How does a binder hold on to a surface where charged side chains sit right beside greasy ones? That was the problem posed by this target, an HxlR family transcriptional regulator from Methanobacteriaceae. Its site mixed glutamates with leucines across helices and loops, and covering the leucines risked depriving the glutamates of water.

The target was: MKKIKDYDDNCPIDDTLKLISKKWVIFIIRDIFLGKKQFSEFLEEKTLSNRVLTDTLKFMEDNDLITKQVFENDIKTEYSLTQKGFNLNKILYNMLEYGINEVNSGNLSEKQKEELLNEYETLFKIND

The starting nanobody was: QVQLVESGGGLVQPGGSLRLSCAASGFTFRVAGMNWVRQPPGKGLEWVSGISVLGEFKVYADSVEGRFTIIRDNDKKMVYLQMTSLKTEDTAVYYCAKDGLIGYLGGGKNLDHEGQGTQVTVSS

A model of the two together, with the target as the first chain:
Amino acid sequence: MKKIKDYDDNCPIDDTLKLISKKWVIFIIRDIFLGKKQFSEFLEEKTLSNRVLTDTLKFMEDNDLITKQVFENDIKTEYSLTQKGFNLNKILYNMLEYGINEVNSGNLSEKQKEELLNEYETLFKIND
Amino acid sequence: QVQLVESGGGLVQPGGSLRLSCAASGFTFRVAGMNWVRQPPGKGLEWVSGISVLGEFKVYADSVEGRFTIIRDNDKKMVYLQMTSLKTEDTAVYYCAKDGLIGYLGGGKNLDHEGQGTQVTVSS
């Protein structure tokens, strides 16, 4: 039986989705921008197991989104973004902006939305 | 384990002031949005105020706008609620609460709390 080509593999949007649609990837990128660096910090506020986090961090390393540094004296591992991982910052920001404006519009005024979004422009380094 | 410990409540006359404190531990405080919620006697939880991660976004329920100020100190892992011009309807148990990012539980679906709270009673 002849195998039909997967036409979705030819779209650059699909290439991006293969990276960020793995459930926790974009949230770990967010966490690193917010200043989290260690395995235990990434577990906070998430319903994921140690095994799933380990697999996710390995996937992110293998795809050149993050790098790790091992501190020999402390038996400590810290994670940071590569340039490829850093470049997800605008996607992350636009997902937040869409969520605030279109999904969870709430009772925030336009001025309050602007103030909140300005804080995340800073945190996600949008203008660097 | 997340722990939030509220303090600073008490009995005060209308027009008075109080400052509530919340000591946080067991999570990465500097990256959490923080909120105050309250439970008036015989009623459910009501959102009061929120503050973002950097503290540059602060938001208040209409009933407390202009009278209450939320403050955070990331070095000490503290959140404060400075209350002035207190009214009898401000009588409640006050709790601090964390959220994952934005410091605005007022638009959220469910309010909850982690600590025992601190009683504020505004009475003549």

Nobody measured binding here; every structure and outcome was a computed prediction. Numbering ran sequentially along each chain, following no antibody scheme.

At the start, binder residues 52 to 57 gathered around the target's helical Glu119, while binder Thr28 and Lys98 met Glu44 and Glu45 in a target loop. Each candidate was built on the running best and compared with it.

Once leucine 54 to alanine was introduced, the nanobody became a weaker binder in the prediction. The leucine had rested against target Glu119 and Leu123, with its backbone hydrogen-bonded to Glu119. Lost packing was a plausible cause, but the variant could not be placed reliably, and leucine stayed.

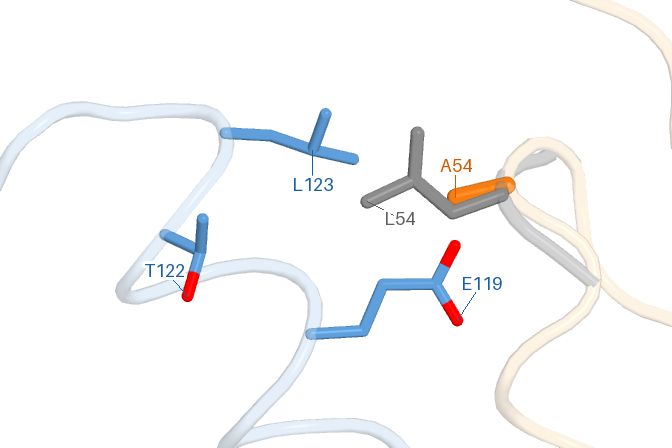
Leucine 54 to alanine, with the old side chain gray, the new one orange, and target Glu119, Thr122 and Leu123 blue. Here and below, any dashes link polar atoms that lie close in one sampled model; the text follows the consensus of the predictions, so the two can differ.

Alanine 32 to tyrosine, together with phenylalanine 57 to leucine, was a probable improvement. Where alanine had made no lasting contact, tyrosine hydrogen-bonded to target Lys36 and Glu44 and lay against Glu45. Leucine kept the phenylalanine's contacts with target Gln112 and Leu116, trading Leu108 for Glu115. Neither replacement could be credited alone, and both entered the running best.

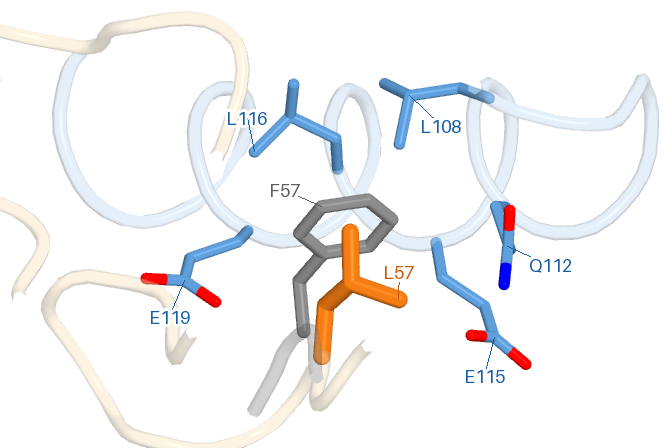
Phenylalanine 57 to leucine, with target Leu108, Gln112, Glu115 and Leu116.

Valine 31 to alanine was expected to improve binding. Valine had pressed on target Leu34, whereas alanine only grazed Leu34 and Lys36. Less contact did not explain the gain, though a smaller residue may have let the loop settle more comfortably. The alanine was carried forward.

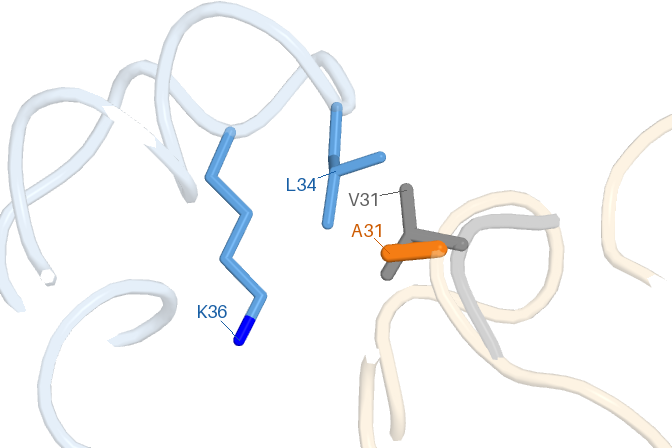
Valine 31 to alanine, beside target Leu34 and Lys36.

With alanine 31 to glutamine and serine 52 to lysine, the modelled interface bound far worse. Alanine had sat lightly by target Leu34 and Lys36, and serine had hydrogen-bonded to Glu119. The longer side chains may have crowded the interface, but no dependable pose emerged to show which was responsible. Both were dropped.

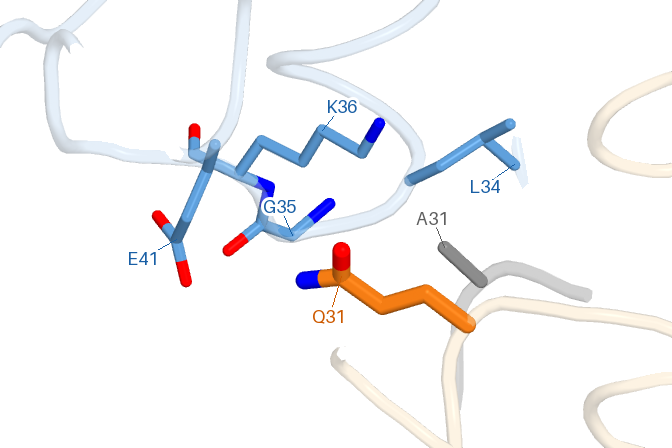
Alanine 31 to glutamine, near target Leu34, Gly35, Lys36 and Glu41.

When leucine 54 to threonine went in, predicted binding became weaker. Threonine added a hydrogen bond to target Glu119 but gave up contact with Thr122. Nearby, binder Val53 and Glu56 lost their backbone bonds to Glu119, and Val53 came away from target Leu123. The new bond apparently did not pay for a disturbed loop, so leucine remained.

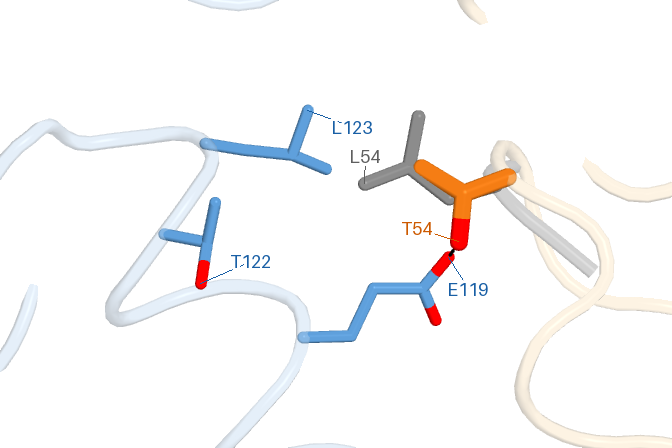
Leucine 54 to threonine, with target Glu119, Thr122 and Leu123.

Serine 52 to asparagine was a probable wash. Asparagine preserved the hydrogen bond to target Glu119, added one to Tyr120 and packed against both. Binder Val53 also reached Tyr120, and the Leu57 backbone bonded to Glu119. Perhaps the cost of burying an amide offset these gains. The running best kept serine.

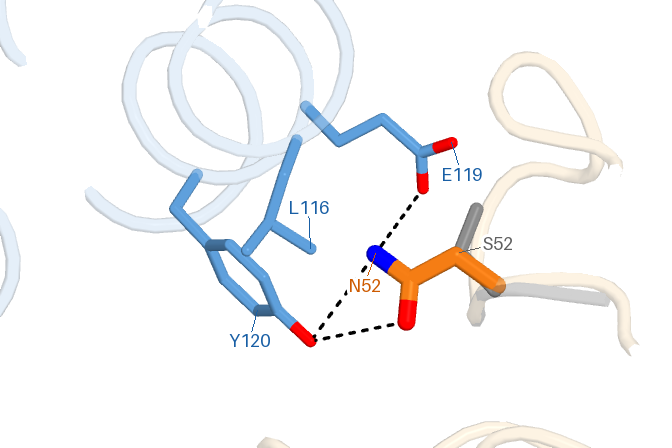
Serine 52 to asparagine, with target Leu116, Glu119 and Tyr120.

Leucine 57 to aspartate was expected to weaken binding greatly. Packing on target Gln112 and Leu116 gave way to a negative charge near Glu115, and binder Glu56 lost its hold on Glu119. Repulsion and lost nonpolar contact probably both contributed, and the candidate was set aside.

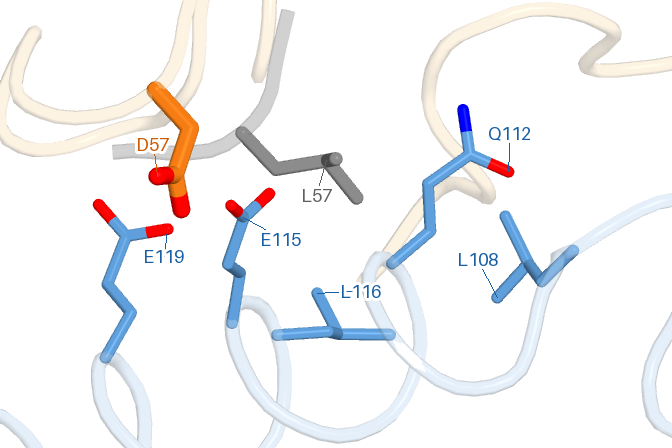
Leucine 57 to aspartate, among target Gln112, Glu115, Leu116 and Glu119.

For the candidate combining isoleucine 102 to threonine with lysine 109 to arginine, the computed interface bound about the same. Threonine lost the isoleucine's contacts with target Arg30, Leu96 and Tyr120. Arginine brushed target Asn107 where lysine had lacked a steady partner, and the binder's Gly55 backbone gained a bond to Glu119. The effects may have cancelled or simply been small; neither replacement was kept.

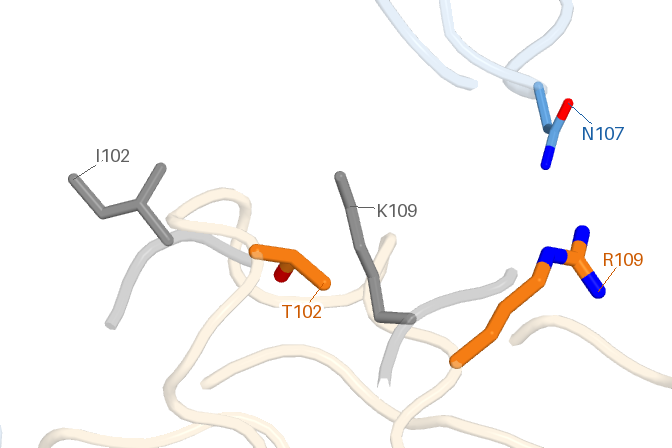
Isoleucine 102 to threonine and lysine 109 to arginine, with target Asn107 and the old binder overlaid on the new pose.

After arginine 30 to histidine, the nanobody was predicted to be neither tighter nor weaker. Arginine had only skimmed target Leu34, and histidine skimmed Leu34 and Gly35, suggesting a peripheral position. Arginine stayed.

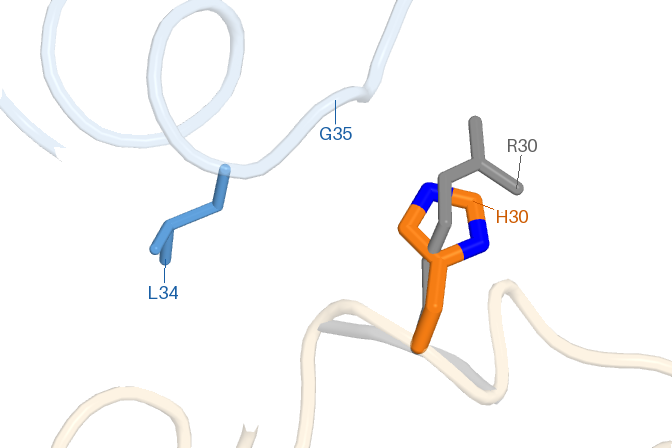
Binder arginine 30 to histidine, beside target Leu34 and Gly35.

Leucine 101 to tyrosine came out as a probable draw. Leucine had packed against the target's Arg30 and Leu34, while tyrosine made only glancing contact with the target's Phe27 and Arg30. Possibly in compensation, binder Ala31 settled onto Leu34 and the Gly55 backbone bonded to Glu119. The running best was unchanged.

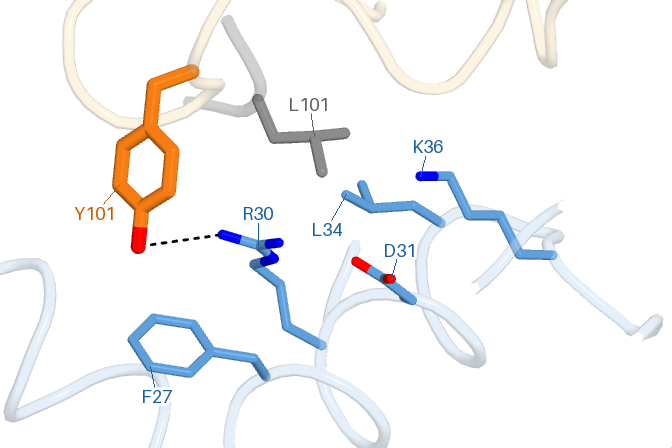
Leucine 101 to tyrosine, with target Phe27, Arg30 and Leu34.

Glycine 100 to lysine was expected to strengthen binding. Glycine had made no consistent contact, but lysine lay against target Glu45. Binder Ile102 gained packing on target Glu45 and Lys46, and the Gly55 backbone bonded to Glu119. A long, positive side chain plausibly suited this acidic loop, although it showed no salt bridge. The lysine joined the running best.

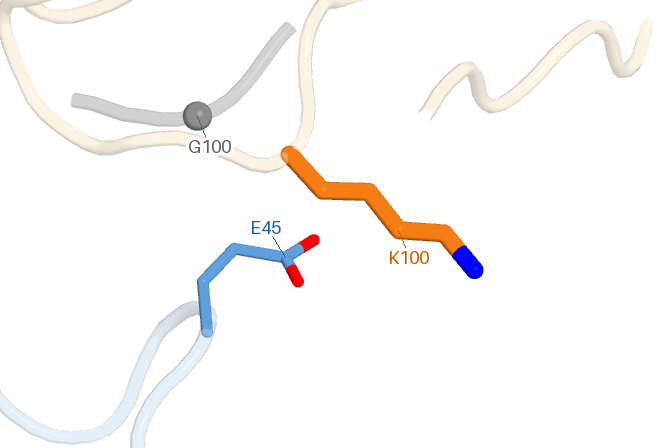
Glycine 100 to lysine, beside target Glu45.

With leucine 54 to valine and tyrosine 104 to arginine, the modelled interface bound much worse. Valine retained the leucine's contacts with target Glu119, Thr122 and Leu123, whereas arginine lost the tyrosine's packing on target Ile100, Leu116 and Tyr120. That pointed toward the missing aromatic ring, though the two replacements were never separated. Neither was retained.

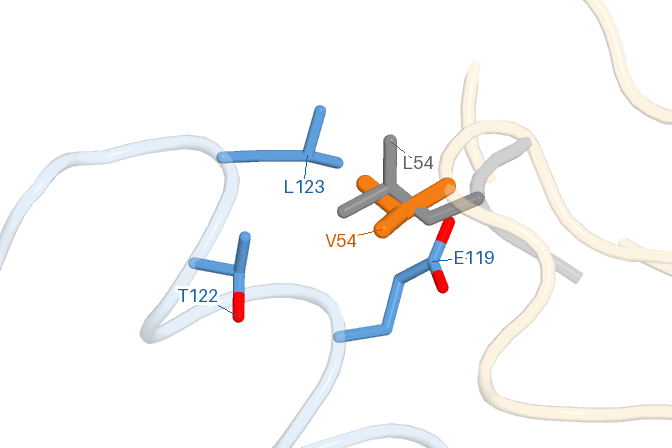
Leucine 54 to valine, with target Glu119, Thr122 and Leu123.

Once phenylalanine 27 to tyrosine was introduced, predicted affinity hardly moved. Either ring just brushed target Glu44, so the added hydroxyl seemed to have little to do. The binder kept phenylalanine.

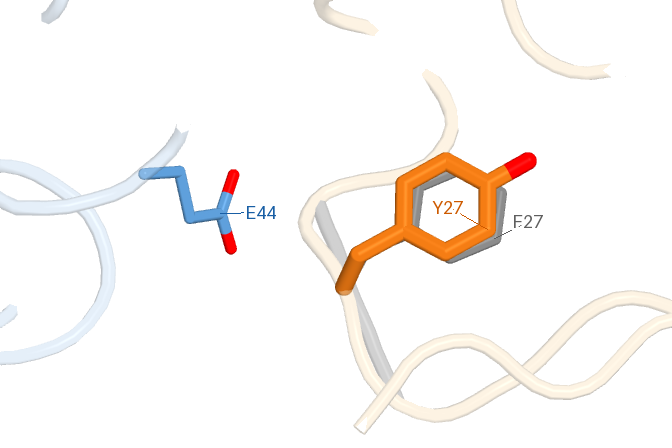
Binder phenylalanine 27 to tyrosine, near target Glu44.

Leucine 57 to glutamine was a probable impairment, and a large one. Glutamine leaned on target Glu115 instead of Gln112 and Leu116, and binder Val53, Gly55 and Glu56 all lost backbone bonds to Glu119. Since glutamine carried no charge, the likely fault it shared with aspartate was a polar group where nonpolar packing had braced the loop. Leucine stayed.

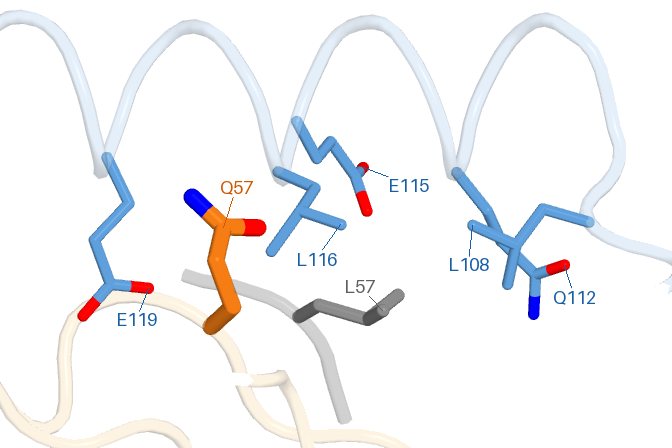
Leucine 57 to glutamine, among target Gln112, Glu115, Leu116 and Glu119.

Leucine 54 to threonine, now in a binder carrying Lys100, was expected to weaken binding sharply. Threonine again bonded to target Glu119 and left Thr122, while binder Val53 lost its backbone bond to Glu119 and its contact with Leu123. Binder Tyr32 also lost packing on Glu44. New contacts from binder Ile102 to target Leu34, and from Tyr104 to target Gly106, apparently could not compensate, and the replacement was dropped.

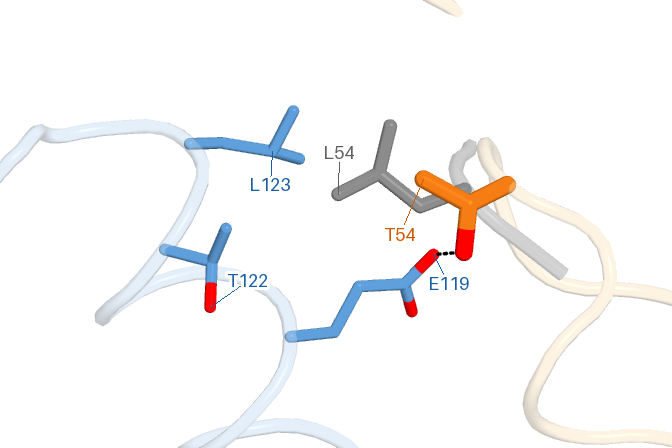
Leucine 54 to threonine, beside target Glu119, Thr122 and Leu123.

The best design overall therefore carried valine 31 to alanine, alanine 32 to tyrosine, phenylalanine 57 to leucine and glycine 100 to lysine. It was predicted to bind far better than the start, with a confidently modelled interface.

Its sequence was: QVQLVESGGGLVQPGGSLRLSCAASGFTFRAYGMNWVRQPPGKGLEWVSGISVLGELKVYADSVEGRFTIIRDNDKKMVYLQMTSLKTEDTAVYYCAKDKLIGYLGGGKNLDHEGQGTQVTVSS

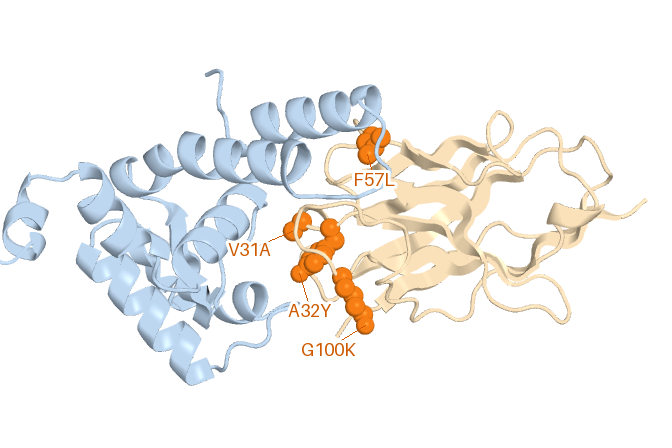
The whole final complex, with the target pale blue, the binder pale orange and the side chains that differ from the start as orange spheres.

So what did this target want? The predictions favored a binder loop that surrounded target Glu119 with hydrogen bonds, from the backbone of residues 53 to 56 and a small polar side chain at 52. They favored leucines at binder positions 54 and 57, apparently to hold that loop in place, and probably an aromatic ring at 104 against target Ile100, Leu116 and Tyr120.

Across the site, they favored a small residue at binder position 31, with Thr28, Tyr32, Lys98 and Lys100 addressing target Glu44 and Glu45, although the tyrosine's benefit was only seen together with Leu57. Binder positions 27, 30 and 101 tolerated the replacements tried. The things to avoid, by these predictions, were alanine or threonine at 54, polar or acidic residues at 57, long side chains at 31 and 52 together, and an extra hydrogen bond bought at the expense of the backbone bonds around target Glu119.